The target was a Cro/C1-type HTH DNA-binding domain protein from Fusobacterium.

Target sequence: MDNLDIEKFIKIKCIEKNIKINQLANELNMSRQLMWHHIKKKNKEVLKQVENILNISEGTLKDLKV

Starting antibody Fv, with heavy and light chains each numbered sequentially: VH: QVQLQETGGGLVQPGASMKLSCKASGFTFTDNSMYWVRQRPGQGLEWVAWINLASGATDYNDKVKGRATITRDTSSNTAYLQMSSLTSEDTAVYYCARLSNGIFYWGQGTTVTVSS VL: DIVLTQTPLTLPVSPGQRATISCRASQSIDYDGDSFFQWYQQKPGQPPKLLVYWDTPLQSGVPARFSGSGSGTDFTLTIHPVEPEDFATYFCQQIGVSPVTFGGGTKLEIK

Computed backbone of the complex, before any changes:
Amino acid sequence: MDNLDIEKFIKIKCIEKNIKINQLANELNMSRQLMWHHIKKKNKEVLKQVENILNISEGTLKDLKV
Amino acid sequence: QVQLQETGGGLVQPGASMKLSCKASGFTFTDNSMYWVRQRPGQGLEWVAWINLASGATDYNDKVKGRATITRDTSSNTAYLQMSSLTSEDTAVYYCARLSNGIFYWGQGTTVTVSS
Amino acid sequence: DIVLTQTPLTLPVSPGQRATISCRASQSIDYDGDSFFQWYQQKPGQPPKLLVYWDTPLQSGVPARFSGSGSGTDFTLTIHPVEPEDFATYFCQQIGVSPVTFGGGTKLEIK
């Protein structure tokens, strides 16, 4: 799959689970903008929480490009 | 390799019920969502039902709400579509399709014909 | 639900020519900035075959004469040049706004 960066991967996992981005951000207790900021900076705790919420194998997100 | 096989189609009378099966292999069943999508003769594609194969959450097209039930059996890697009160408008090829990594993977389809 | 309206319903074209198929959404296709829009080819008796996914990338094995473009409400599939094997029905699909919906189809016919 071409063009699969960390942002698109997360959106796809949300779509598969019928979850909106604002719903994901609310689960993280942060704004959508702040959530994306931390994801793009590869904040370890935020990535781990996203992996837990979306049932993604631990460590997957850190290997994706921004 | 990913494989989806629909069965259970055939000729049914108006007012009857049907139950279609979609047997899956070659992937982790519960990592996916599954759709039933139908195609009436000479027409386009229309989603019928959706299920999250892990949680069991479902959703239905308004055209079939109240008479359709989508289920899954994780022990046999099979999804089902059950519909009642069939009419000629339900005559179609029924596909199961999994949504994985943002891509639909289609089965071969099973044909349901509703006629008297 | 998002309605996808394809035009034309039937597109007569000669081999070697350009075919342009339009798909218009009833509202903007947007999942936090991405459309997640697809094009399929379907021949009689077969399931849909993926051509273009997520707006522009071509599926493996799809020739470069196929091209997807568009955003928001307006999406286009272009085939140039049309080859004899391309005469088929083409469907658009969106997954960006739940539930998934499909266009009604465009039949590409030999002129």

All structures and binding changes here were computed predictions, not measurements.

The predicted binding outcome for heavy S100R/light Y31L, compared with the starting design, was a gain, making this mutant the incumbent. In CDR-L1, leucine gave up tyrosine's hydrogen bonds to the target backbone but still lay against target K11, I15 and I21, and gained a backbone hydrogen bond with K11. The CDR-H3 arginine sat near the like-charged target K13, which lost its hydrogen bond to heavy N101. These contacts did not readily explain the gain.

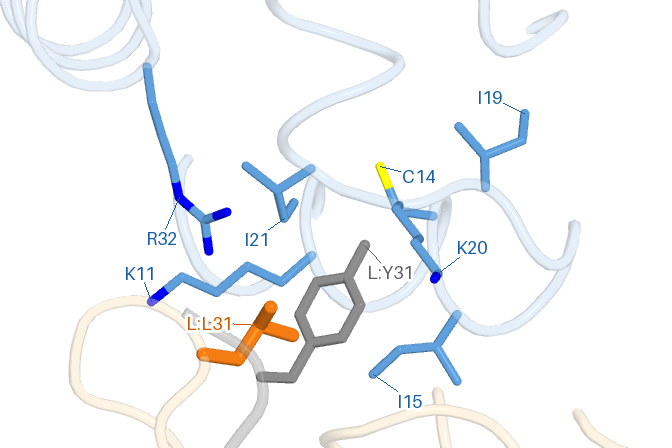
Light Y31L, with the old side chain gray, the new one orange, and target residues including K11, I15 and I21 blue. Each close-up shows one of several predicted models, with close polar atoms joined by dashes; the discussion ignores those that don't recur across predictions.

In this binder, heavy I103F/light D32N sharply reduced predicted binding, and the incumbent stayed. The CDR-H3 phenylalanine lost isoleucine's contact with target M1. The neutral asparagine in CDR-L1 lost aspartate's salt bridge to target R32 and hydrogen bond to W36. Either mutation could have been responsible.

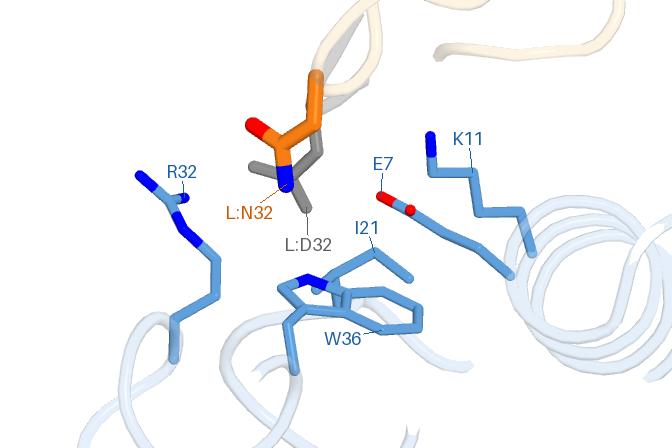
Light D32N beside target K11, R32 and W36.

Adding light F36L/Y53V was expected to make binding much weaker, so neither was kept. Light F36 had spanned target K8, K11, I12 and I15, whereas leucine reached only I15. Valine at the framework position lost tyrosine's contact with target M1. The smaller side chains probably left too much nonpolar surface uncovered.

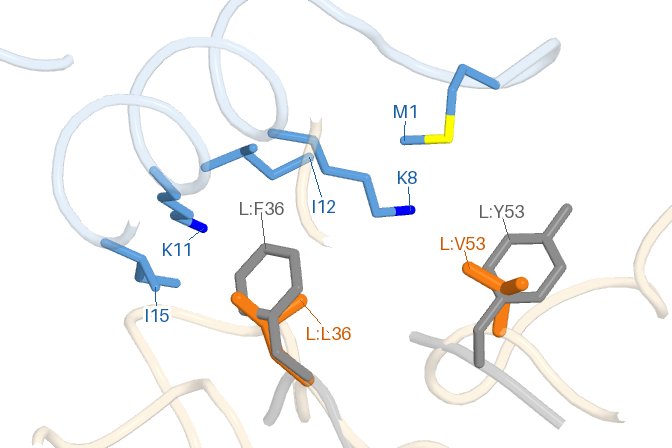
Light F36L/Y53V with target M1, K8, K11, I12 and I15.

When heavy I103L/light F36Y was introduced, the modelled complex was far weaker, and the mutant was dropped. The original residues had covered target M1 and the helix face from K8 to I15, respectively. The mutant could not be placed reliably on the target, so no new contacts explained the loss.

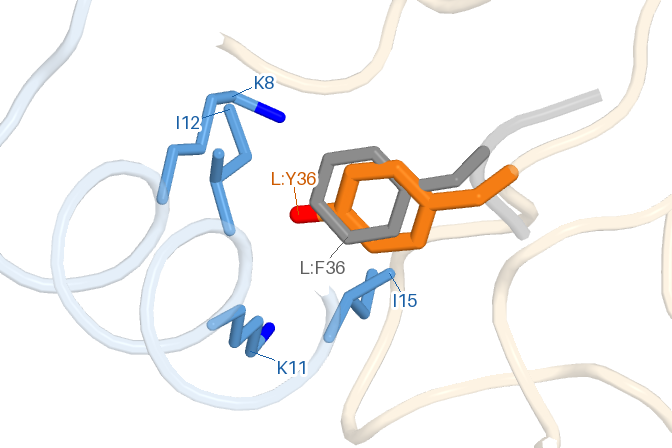
Light F36Y with target K8, K11, I12 and I15.

Per the model, heavy R100G/light D34G probably impaired recognition severely, and the incumbent stood. The heavy glycine removed a positive charge near target K13, but the light glycine erased CDR-L1's salt bridges to target K8 and K11. Losing the acid that paired with those lysines was a plausible cause.

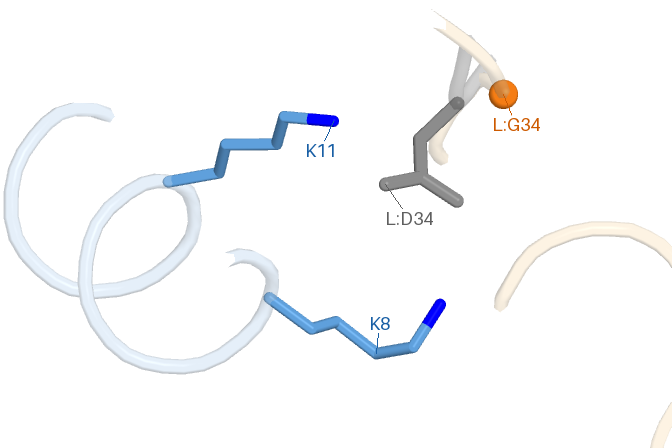
Light D34G near target K8 and K11.

Against the incumbent, the computed outcome for heavy Y105G/light L31F was a large loss, and both were discarded. Phenylalanine kept leucine's nonpolar contacts and added target C14, but lost the backbone hydrogen bond with K11. Heavy Y105 had only grazed target M1, so any harm from glycine may have come through loosening CDR-H3.

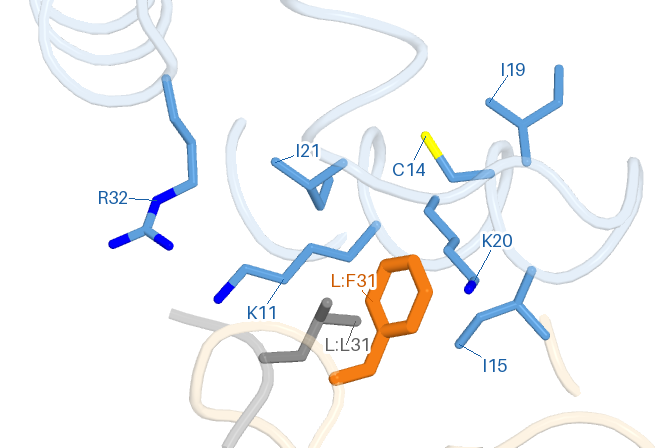
Light L31F among target K11, C14, I15 and I21.

Heavy A57R/G102A boosted predicted binding and became the incumbent. In CDR-H3, alanine traded glycine's backbone hydrogen bond with target E16 for contact with I12 and I15, a hydrophobic patch suited to a methyl group. Heavy position 57, in CDR-H2, made no consistent contact before or after, though a contribution from arginine could not be excluded.

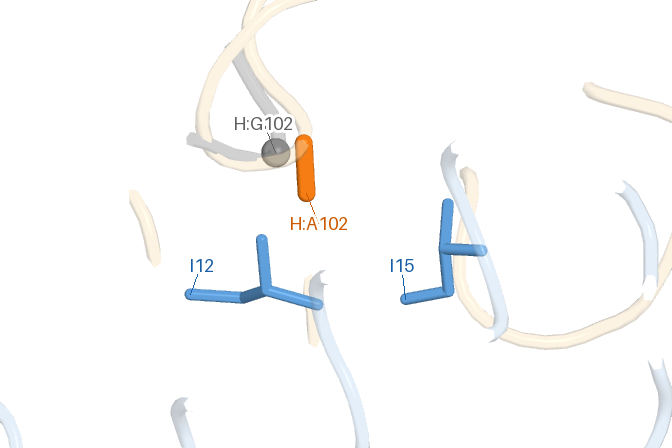
Heavy G102A beside target I12 and I15.

Adding light G33S/Y53L was predicted to weaken binding, and the mutant was set aside. Faint contacts with target K11 and M1 disappeared, while heavy A102 lost target I15 and light W54 lost target L4. These indirect losses suggested that the mutations had shifted neighbouring side chains.

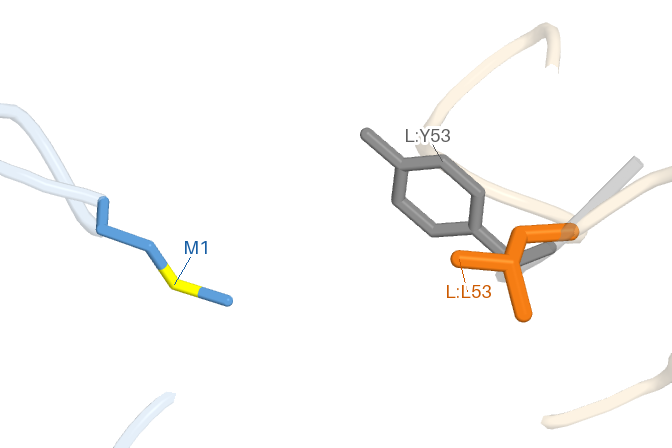
Light Y53L with target M1.

With heavy M34L/A54G introduced, the modelled complex was about as tight as before, and the incumbent remained. Neither position, in CDR-H1 and CDR-H2 respectively, engaged the target consistently in either form, which probably explained the tolerance.

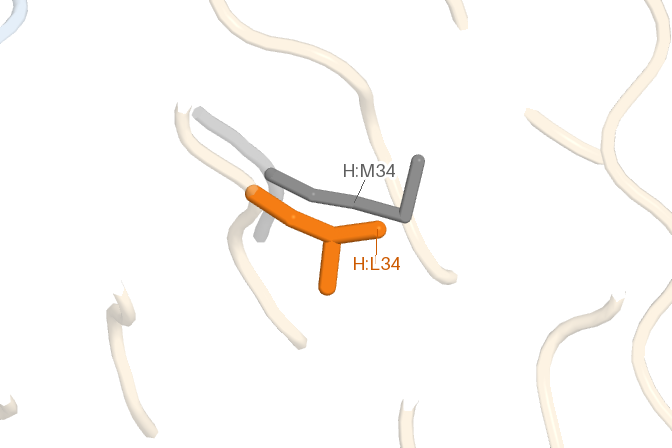
Heavy M34L, with no target residue close enough to draw.

Per the model, heavy N52D/light I95L probably left recognition intact, and it was not carried forward. Aspartate turned a glancing CDR-H2 contact with target K17 into a salt bridge, while leucine in CDR-L3 met target I15 as isoleucine had. The added charge pair brought no evident net benefit.

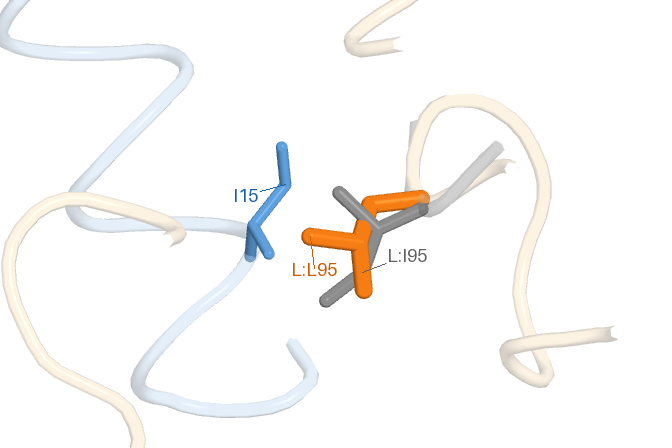
Light I95L next to target I15.

The predicted outcome for heavy L99R/light D34F was a large loss relative to the incumbent, which was retained. Heavy L99 had rested against target E16, and light D34 had paired with target K8 and K11. No reliable binding arrangement emerged, so removal of the acid was only a suspected cause.

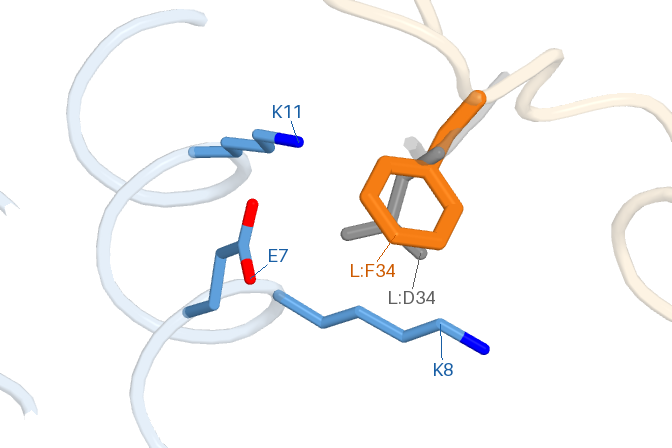
Light D34F with target E7, K8 and K11.

In this binder, heavy D59I/light D34E did not appreciably alter computed binding and was not adopted. Isoleucine made fuller contact with target N18, and glutamate preserved the salt bridges to target K8 and K11. Alongside the glycine and phenylalanine mutants, this suggested that charge mattered more than exact length at light position 34.

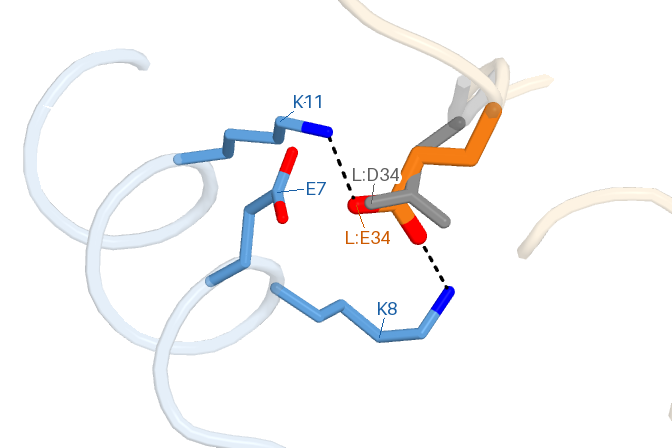
Light D34E near target E7, K8 and K11.

Adding heavy I103V/light Q59E was expected to tighten binding, and this mutant became the incumbent. Heavy I103 had by then lost steady contact with target M1. The smaller valine restored it, heavy N101 also met that methionine, and the CDR-L2 glutamate brushed it. A closer fit around the target's N-terminus was a plausible explanation, though neither mutation was tested alone.

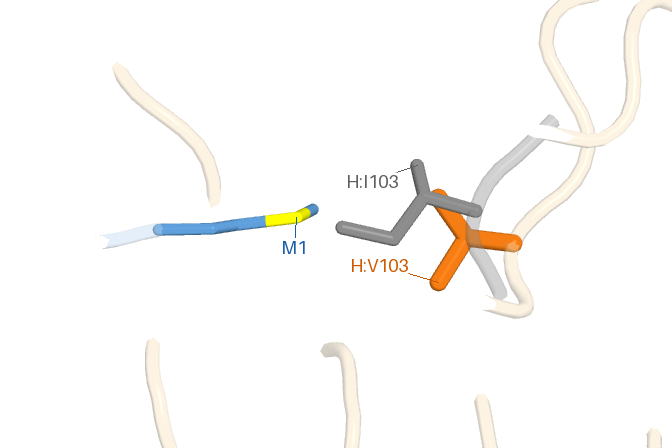
Heavy I103V beside target M1.

When heavy W50Y/light S98N was introduced, predicted affinity was essentially no different, so the incumbent stayed. Tyrosine kept tryptophan's contact with target N18 and exchanged that with K17 for a hydrogen bond to the E16 backbone. The CDR-L3 asparagine hydrogen-bonded to target N18. The polar gains may have offset the smaller ring.

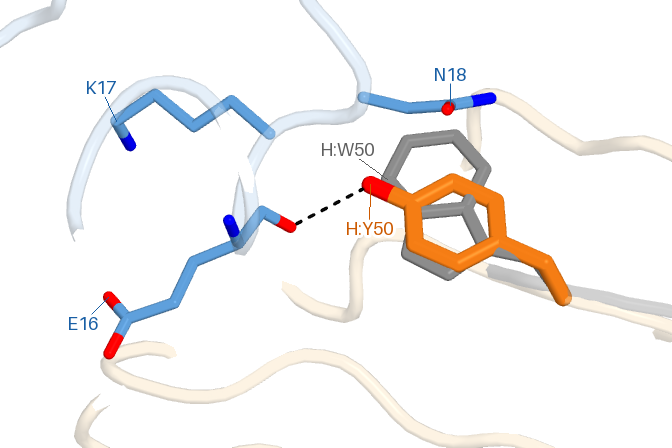
Heavy W50Y with target E16, K17 and N18.

Per the model, light L31D/W54F probably impaired recognition, and it was dropped. The new aspartate formed salt bridges with target K11 and R32 but left I21, and neighbouring light D32 lost its bonds to target K11, R32 and W36. The adjacent acids may have competed. In CDR-L2, phenylalanine retained target M1 and I12 but lacked tryptophan's reach to L4 and K8.

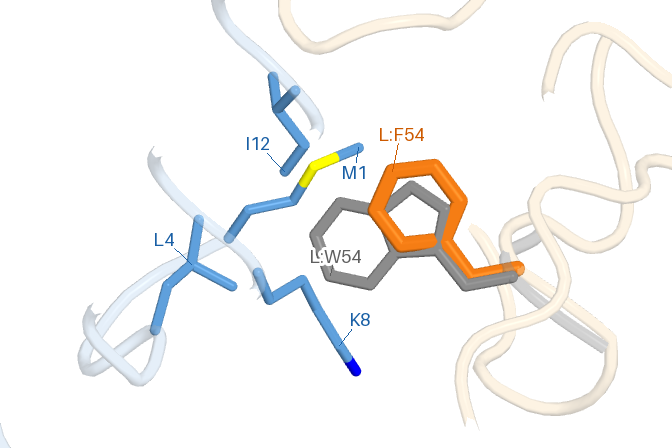
Light W54F with target M1, L4, K8 and I12.

The modelled outcome for heavy W50R/light D32W was a loss against the incumbent, which stood. Arginine made the same contacts with target E16 and N18 as the tolerated tyrosine had, pointing tentatively to the light mutation. There, tryptophan lay against target K11, I21 and R32 but gave up aspartate's salt bridge to R32 and hydrogen bond to W36.

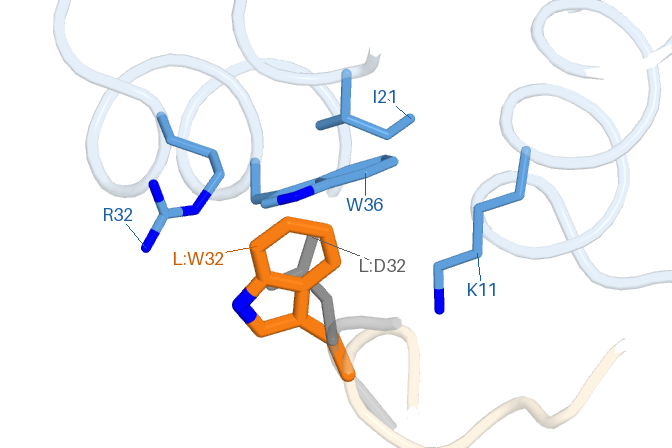
Light D32W among target K11, I21, R32 and W36.

Heavy V103F/light W54Q reduced predicted binding and was not kept. Phenylalanine again failed to hold target M1, perhaps because of its bulk. Glutamine still touched target M1 and K8 but lost L4 and I12, hydrophobic residues probably better matched by tryptophan's broad ring.

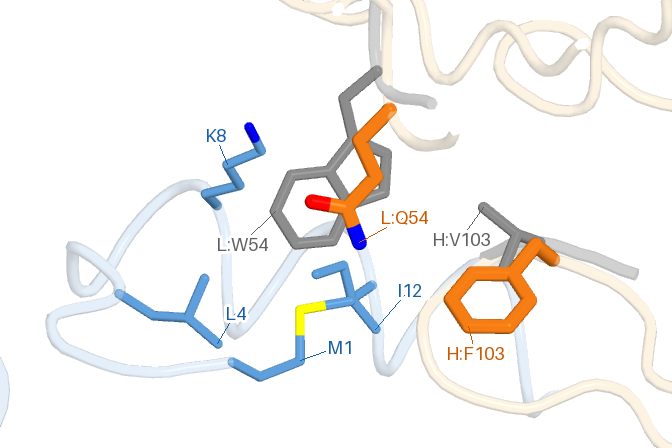
Heavy V103F/light W54Q with target M1, L4, K8 and I12.

The best design overall carried heavy A57R/S100R/G102A/I103V and light Y31L/Q59E, and was predicted to bind far better than the start. In its confidently modelled interface, heavy R57 hydrogen-bonded to the backbone of target K17 and N18.

Final sequence: VH: QVQLQETGGGLVQPGASMKLSCKASGFTFTDNSMYWVRQRPGQGLEWVAWINLASGRTDYNDKVKGRATITRDTSSNTAYLQMSSLTSEDTAVYYCARLRNAVFYWGQGTTVTVSS VL: DIVLTQTPLTLPVSPGQRATISCRASQSIDLDGDSFFQWYQQKPGQPPKLLVYWDTPLESGVPARFSGSGSGTDFTLTIHPVEPEDFATYFCQQIGVSPVTFGGGTKLEIK

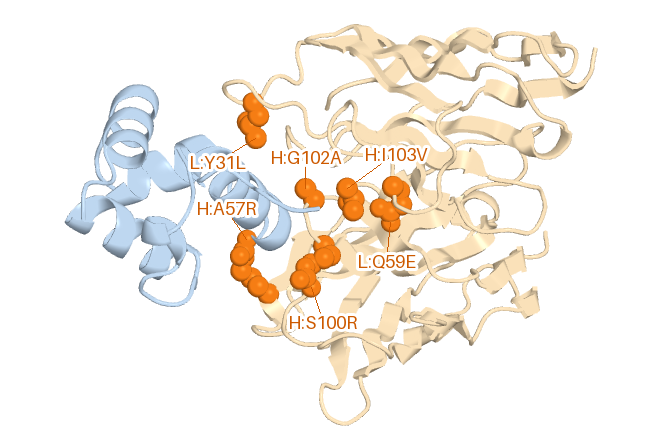
The final complex, with the target pale blue, the binder pale orange and side chains that differ from the start as orange spheres.

Although mutations always came in pairs, leaving individual roles inferred, the predictions favored acids facing the target's basic residues: aspartate at light 32 for target R32 and W36, and aspartate or glutamate at light 34 for target K8 and K11. They also favored the aromatics light F36, Y53 and W54 over the target surface formed by M1, L4, I12 and I15. Compact nonpolar residues completed the fit, with light L31 at target K11 and I21, heavy A102 at target I12 and I15, and heavy V103 at target M1. Heavy 50 accepted tryptophan or tyrosine near target N18, and light 95 accepted isoleucine or leucine against target I15. The predictions argued against removing the CDR-L1 acids, adding another at light 31, shrinking the light-chain aromatics, or placing phenylalanine at heavy 103.